The target is a Roadblock/LAMTOR2 domain-containing protein from a Candidatus Lokiarchaeota archaeon: MSVEEIIDGLLEEDQNVGGVAVIANDGTLVYQTENWDLTSEVQNVLDSVNAGSSTVLLGVKYMIVERTPERIIGTNIQGKGHLIFAPFDGGVLATYILPQVGPREALFNVQSYAQKLKGQF

The starting binder is an antibody Fv, numbered sequentially along each chain: VH: QVQLQQSGAELMKPGASVKISCKSTGYSLTSGFIEWIKQRPGHGLEWIGEIYAPKGTTNYNEKFKGKATFTADTSSNTAYMQLSSLTFEDSAVYYCAREEEDDDGFYTDYWGQGTSVTVSS VL: DIVMTQSPSSLSASLGGRVTITCKASQDVNGLIGWYQHRPGKGPRLLIHYASRLAPGIPSRFSGGGSGRDYSFNISNLEPEDIATYYCLQEGFTYTFGGGTKLEIK

The predicted pose of the binder on its target:
Amino acid sequence: MSVEEIIDGLLEEDQNVGGVAVIANDGTLVYQTENWDLTSEVQNVLDSVNAGSSTVLLGVKYMIVERTPERIIGTNIQGKGHLIFAPFDGGVLATYILPQVGPREALFNVQSYAQKLKGQF
Amino acid sequence: QVQLQQSGAELMKPGASVKISCKSTGYSLTSGFIEWIKQRPGHGLEWIGEIYAPKGTTNYNEKFKGKATFTADTSSNTAYMQLSSLTFEDSAVYYCAREEEDDDGFYTDYWGQGTSVTVSS
Amino acid sequence: DIVMTQSPSSLSASLGGRVTITCKASQDVNGLIGWYQHRPGKGPRLLIHYASRLAPGIPSRFSGGGSGRDYSFNISNLEPEDIATYYCLQEGFTYTFGGGTKLEIK
């Protein structure tokens, strides 16, 4: 399956995922949904995987509430949504999570689809 | 050195509008947020809102929606706040401040000198 | 919105002494709180960020701590220049200030 087909699958399976980007380990933006343009934000995402109590993407502030090798979870405590970043062998699957659910609601699906991206580029 | 230079004091009549400027030197507005804070005589500090200049994204304290409007001009490195429909309760000192983000979260380390607005008939 | 409940509203203490100011947040803020000094006639000054980290150039007699919803701020070895109003602030989001603590040196 292509990267695009995998991400379309995630968006169909989990309606709480509002935007997606796939970032290679070297910082290349491999794919993103049009509604969530991270072209100028790639380094902020990669930096947030490794460290920090917070991050800013597209002018929205997120408090990092969990960081493990398998996932980084952020939330905007003013109700502007959440982030789930799922590292995989080859890159990071970055996702925006709609504010109507908790920050971990889509975690299983995001991690599962991150594993499907392995070896696709 | 980071400095935020605010425009001078304003004497205004009820019902008028005023625009306060906040010019940054030593800091590019493309790096983060400018915060706006109000202090009435004898009162504590009150957050009005913020602007993320690269995207023009704003976040307003609900109390000030419709009262304050933020803009920024990245080419002149200047942020602006307009206060509309002035009343006596708008008489205050107004501060702009830089907010930065790093591994230790968010912090507001540089403040403008303040702009006094006096509303009198 | 996040409410920051700061206490006490005023303090009186002796030179060389120690004071403690507290803030309680209405929800968990994961250490995203700052402490600010506001002297008459000057702009606010950042003392502590991320609950416990000293801002550059701030003496170590200022300290902070806490977690979750409960935070504290301490000044030891009080000096005359410490006469000010002190504020806690939820940083990065709503910028909700505590009500302030006016410190006087007797």

The site centres on the target strands running from Ser54 to Met63, along with the loops carrying Ser53, Ile77 and Gln78. Heavy Glu35, Glu50 and Glu99 form salt bridges with target Lys61, while heavy Phe33, heavy Phe106 and light Phe93 pack around it. All structures and binding effects here, however plausible, are computed rather than measured. Each mutant is built on and compared with the reference, the best design so far.

In the model, heavy Y52S+D104S makes the binder less sticky toward the target. Tyr52, in CDR-H2, lies against target Val56, Leu58 and Gly59, whereas Asp104, in CDR-H3, only grazes target Ser53. The mutant cannot be placed reliably. Losing aromatic cover over a hydrophobic patch is a plausible cause, but the pair does not isolate it.

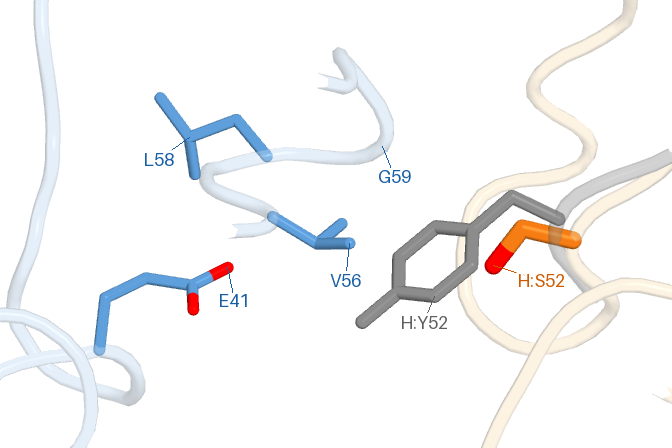
Heavy Y52S laid onto the reference pose, with the old side chain gray, the new one orange, and target Glu41, Val56, Leu58 and Gly59 blue. Throughout, dashed lines are the polar contacts of just the one model drawn; only those that persist from model to model count as bonds in the text.

Per the model, heavy F33L+D102G probably lowers affinity. Phe33, in CDR-H1, rests on target Val56, Gly59 and Lys61, and Asp102, in CDR-H3, just brushes target Ser54. No dependable complex emerges. Leucine may cover less than the ring does, or glycine may loosen the loop.

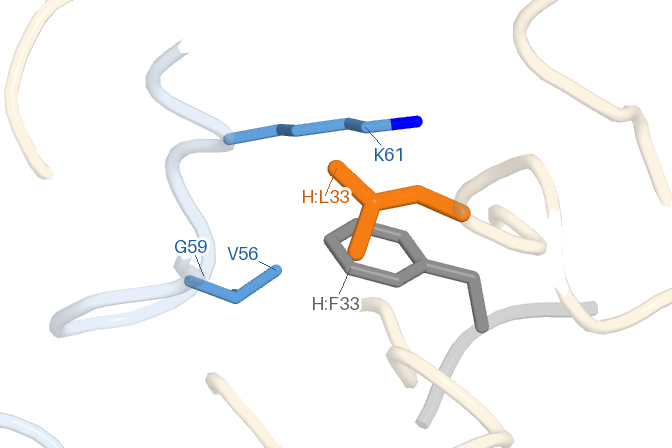
Heavy F33L beside target Val56, Gly59 and Lys61.

With light N30R, the binder is expected to bind less strongly. Asn30, in CDR-L1, sits against target Met63. Where the arginine goes is uncertain, though a long, charged side chain may be a poor partner for methionine.

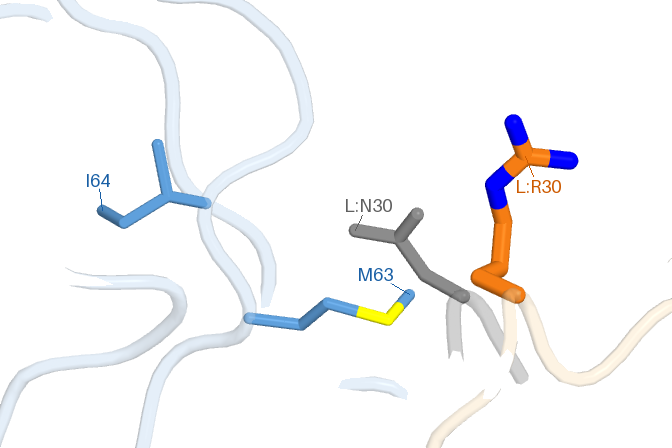
Light N30R laid onto the reference pose, near target Met63 and Ile64.

After light T94D, the predicted hold on the target is looser than the reference's. Thr94, in CDR-L3, leans on target Gln78. Aspartate replaces a branched, neutral side chain with a charge that is costly to desolvate, but without a trustworthy pose that explanation is a guess.

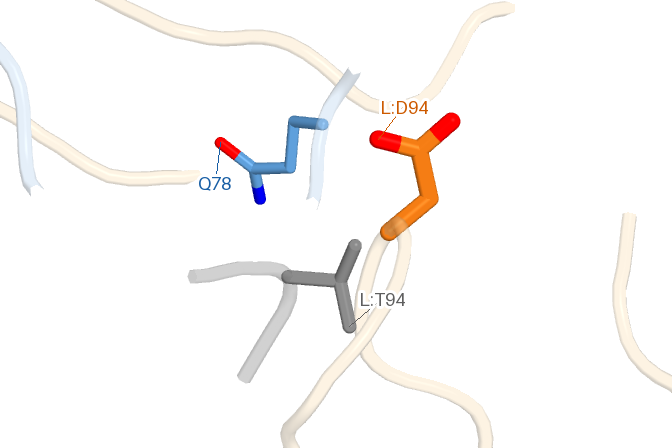
Light T94D beside target Gln78.

Light Q90D+T94V renders the modelled binder less sticky. Both positions are in CDR-L3, where Gln90 has no lasting target contact and Thr94 meets target Gln78. The new contacts are unresolved. Valine keeps threonine's shape without its hydroxyl, which may matter, or Asp90 may disturb the loop from within.

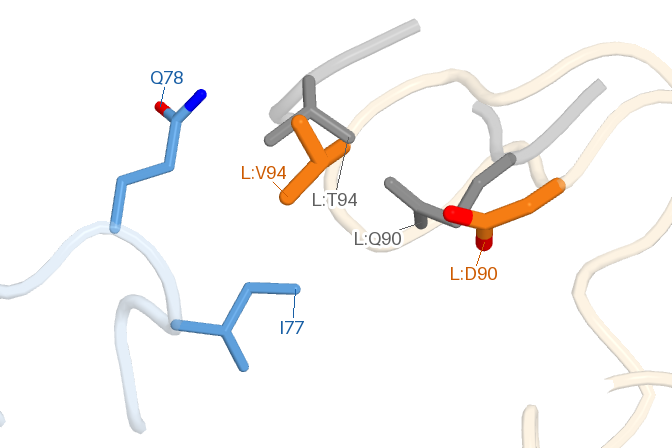
Light Q90D+T94V with target Ile77 and Gln78.

Heavy E35V probably reduces affinity, according to the calculation. It removes the CDR-H1 carboxylate that pairs with target Lys61, and no convincing bound arrangement results. Valine cannot replace that salt bridge, and it might also alter local packing within the Fv.

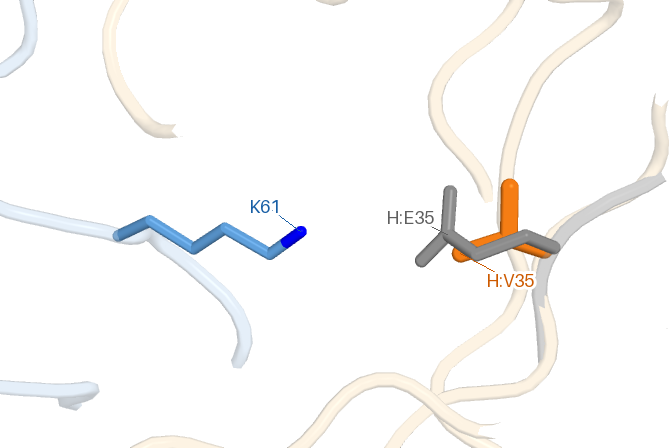
Heavy E35V laid onto the reference pose, with target Lys61.

Given heavy F33W+E50A, the Fv is predicted to bind more weakly. The ring against target Val56, Gly59 and Lys61 grows, and the salt bridge from CDR-H2 to that lysine loses its acid. With the mutant's placement unclear, crowding and lost charge pairing are both candidates.

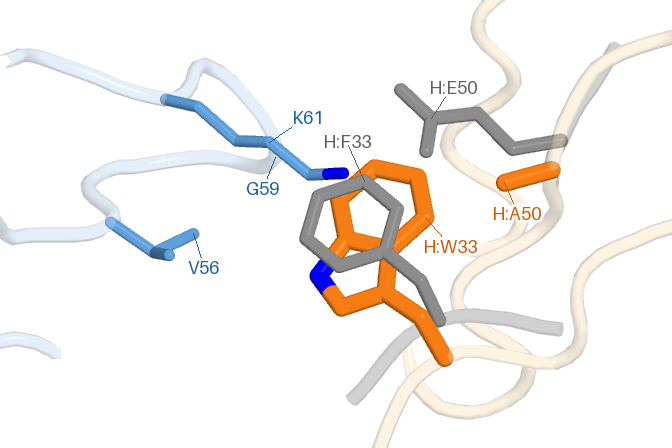
Heavy F33W+E50A laid onto the reference pose, with target Val56, Gly59 and Lys61.

After heavy Y52Q, the binder is computed to hold on more loosely than the reference, which is still the starting design. There is no reliable pose, but this time position 52 changes alone. Glutamine, like serine, lacks a broad flat face, which suggests that target Val56, Leu58 and Gly59 favor the ring.

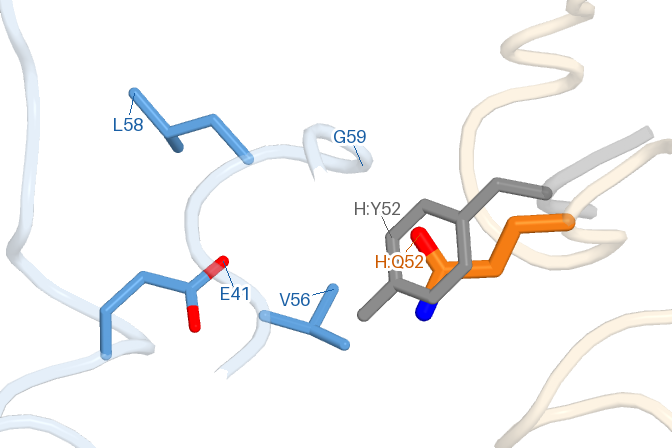
Heavy Y52Q laid onto the reference pose, with target Glu41, Val56, Leu58 and Gly59.

In the prediction, heavy K55Y+E101H makes the binder stickier. Lys55, in CDR-H2, only skims target Ser40 and Leu58, whereas tyrosine packs against target Glu41 and Leu58 and hydrogen-bonds to the glutamate. In CDR-H3, His101 keeps the hydrogen bond and packing that Glu101 has with target Ser54.

Some contacts go: the heavy Glu35 salt bridge, the heavy Gly105 backbone bond to target Ser53, and light Leu32 against target Met63. Tyrosine seems well suited to its partly polar, partly hydrophobic patch, but neither substitution is tested alone. Both pass into the new reference.

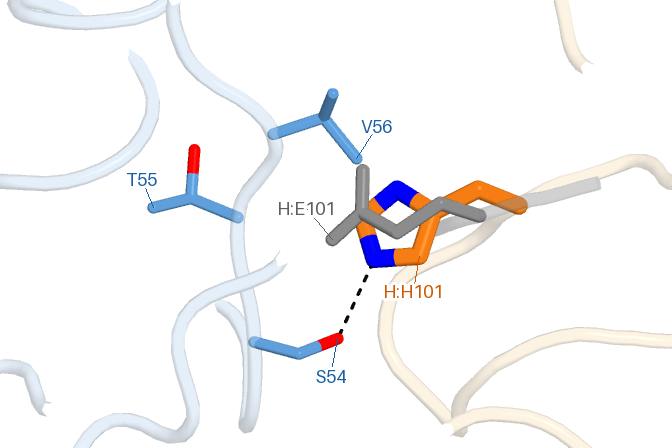
Heavy E101H with target Ser54, Thr55 and Val56.

Per the model, heavy D104F probably leaves affinity about the same. Where aspartate hardly reaches target Ser53, Phe104 hydrogen-bonds to it through its own backbone. The ring finds no target surface to pack against, and the substitution is not kept.

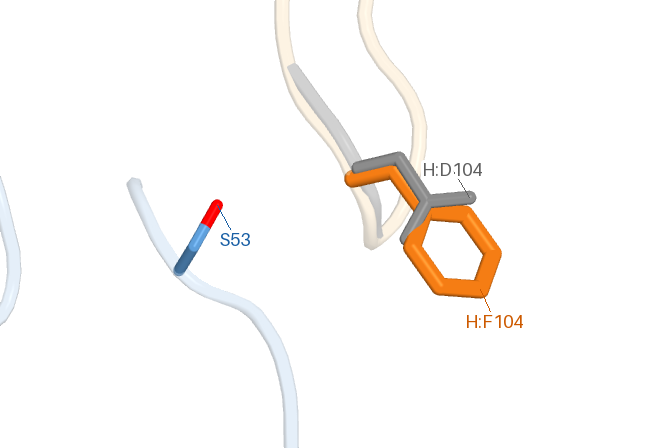
Heavy D104F beside target Ser53.

With heavy D104K, the binder is expected to bind far more strongly. Lys104 also turns the glancing contact with target Ser53 into a backbone hydrogen bond. Elsewhere, heavy Thr57 now bonds to the backbone of target Leu58, the heavy Thr58 backbone bonds to target Lys80, and heavy His101 settles against target Val56, while heavy Asp103 leaves target Gly52.

Phenylalanine also removes the acid and makes the Ser53 bond, so those changes alone seem insufficient. The positive charge or flexibility of lysine may help the whole heavy chain seat better. This mutant becomes the reference.

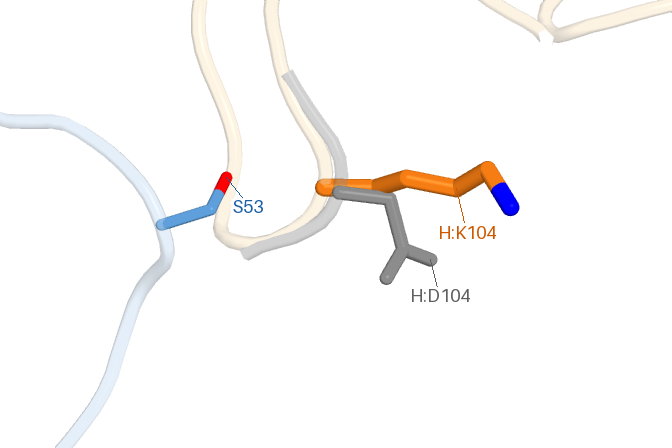
Heavy D104K beside target Ser53.

After light N30R+G92L, the modelled grip is looser than the reference's. Asn30 by now has no persistent contact, and arginine merely brushes target Met63. In CDR-L3, Gly92 bonds through its backbone to target Lys61, a contact that leucine trades for a faint touch on target Ile77. Light Phe93 also loses its backbone bond to target Gln78, although light Thr94 gains packing there. The loop may need glycine's compactness, but the arginine could share the blame.

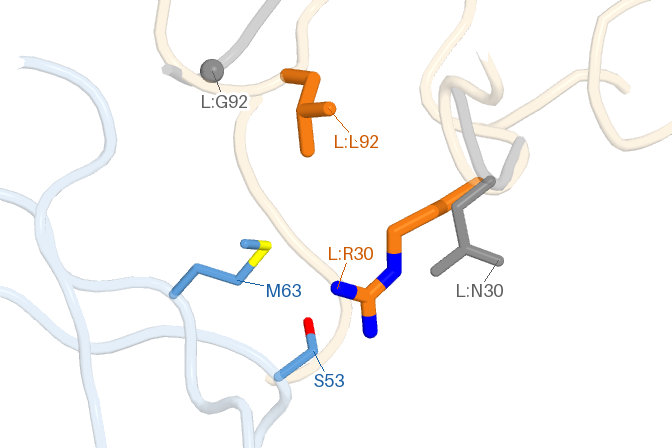
Light N30R+G92L with target Ser53 and Met63, the reference laid onto the mutant's pose.

Light G92L+F93Y renders the binder far less sticky in the model. Leu92 packs against target Ile77, again without the Lys61 bond. Phe93 spans target Lys61, Tyr62, Met63 and Ile77, but tyrosine lies only on Ile77 and Gln78 and loses the backbone bond to the latter. Heavy Tyr52 and His101 gain some packing, while heavy Thr57 loses its bond to target Leu58. Together, the substitutions appear to draw CDR-L3 off the target strand.

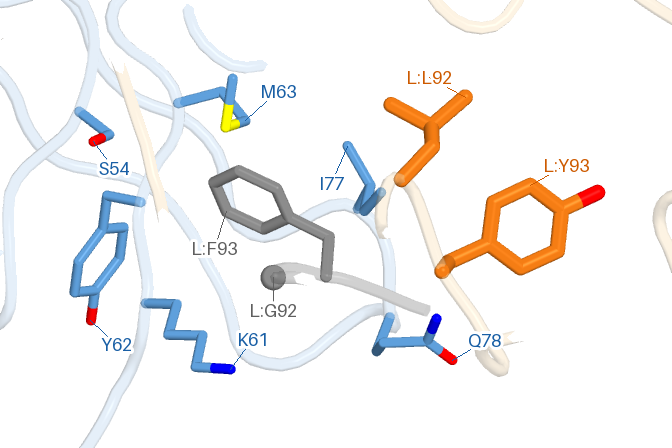
Light G92L+F93Y with target Ser54, Lys61, Tyr62, Met63, Ile77 and Gln78.

By the calculation, light E91Y+G92L probably lowers affinity sharply. Glu91 has no stable target contact, Gly92 bonds to target Lys61, and the mutant yields no credible pose. Every mutant carrying Leu92 has fared worse, which casts suspicion on it, though it always comes with another substitution.

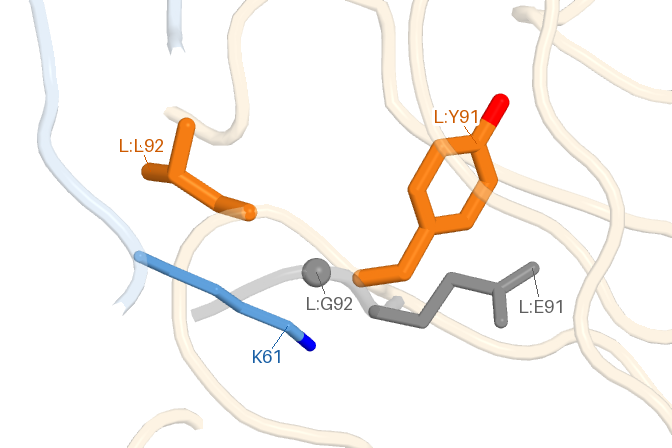
Light E91Y+G92L laid onto the reference pose, with target Lys61.

Given heavy P54K, the Fv is predicted to bind more strongly. This CDR-H2 proline makes no sustained contact, and lysine only grazes target Ser40 and Glu41, while heavy Tyr52 regains packing on target Val56. Attraction to the glutamate or a freer backbone could contribute, but such light contacts do not settle it. Lys54 joins the reference.

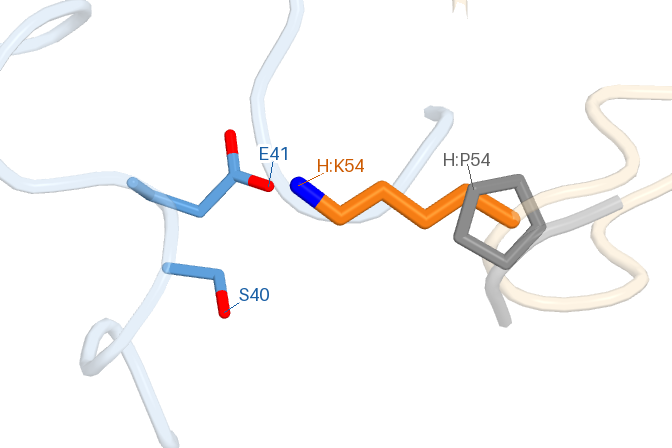
Heavy P54K near target Ser40 and Glu41.

After heavy G105R, the binder is computed to hold on far more loosely than the reference. Gly105 lightly touches target Ser53 and Ser54, and arginine keeps only a faint contact with the latter. The main-chain hydrogen bond between heavy Asp103 and target Ser53 disappears, suggesting that a large side chain here distorts CDR-H3. The glycine stays.

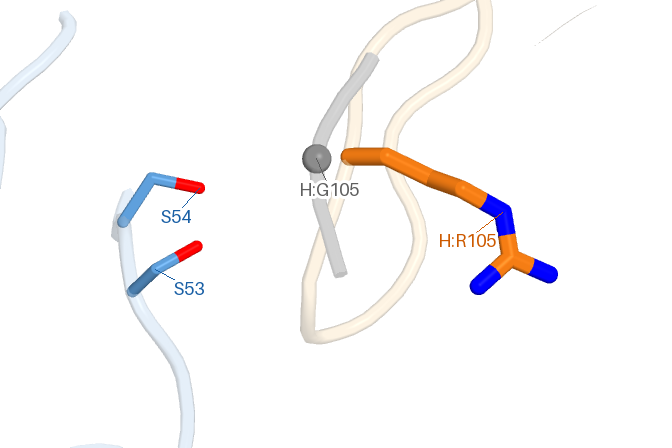
Heavy G105R beside target Ser53 and Ser54.

The best design carries heavy P54K+K55Y+E101H+D104K with an unchanged light chain, and is predicted to bind far better than the start: VH: QVQLQQSGAELMKPGASVKISCKSTGYSLTSGFIEWIKQRPGHGLEWIGEIYAKYGTTNYNEKFKGKATFTADTSSNTAYMQLSSLTFEDSAVYYCAREEHDDKGFYTDYWGQGTSVTVSS VL: DIVMTQSPSSLSASLGGRVTITCKASQDVNGLIGWYQHRPGKGPRLLIHYASRLAPGIPSRFSGGGSGRDYSFNISNLEPEDIATYYCLQEGFTYTFGGGTKLEIK

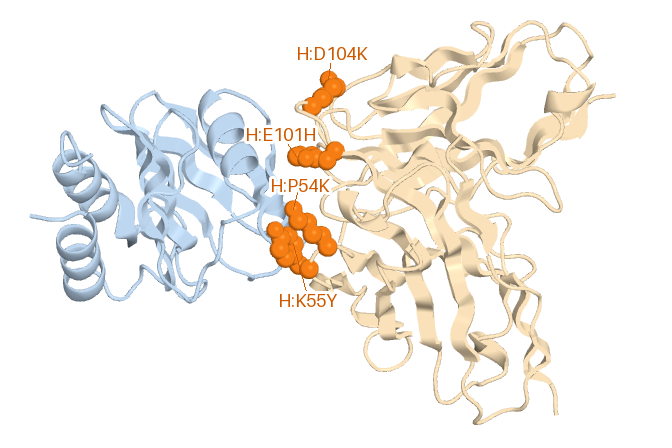
The final complex, with the target pale blue, the binder pale orange and the substituted side chains as orange spheres.

The predictions favor a binder that encloses target Lys61. Acids at heavy 50 and 99 meet its charge, light Tyr95 and the light Gly92 backbone supply hydrogen bonds, and phenylalanines at heavy 33, heavy 106 and light 93 pack around it. Beside this core, they favor an aromatic at heavy 52 over target Val56 and Gly59, tyrosine at heavy 55 against target Glu41 and Leu58 (tested only together with heavy His101), and lysine at heavy 54. Heavy Thr57, Thr58 and Asn59 add hydrogen bonds to the target's loops. CDR-H3 holds target Ser53 through its backbone, and does best with lysine at heavy 104.

The predictions argue against replacing the interface rings, putting bulk at heavy Gly105 and probably light Gly92, or introducing arginine at light 30 or aspartate at light 94. They also caution against removing the acids near target Lys61, including heavy Glu35, even though its salt bridge is absent from the final model.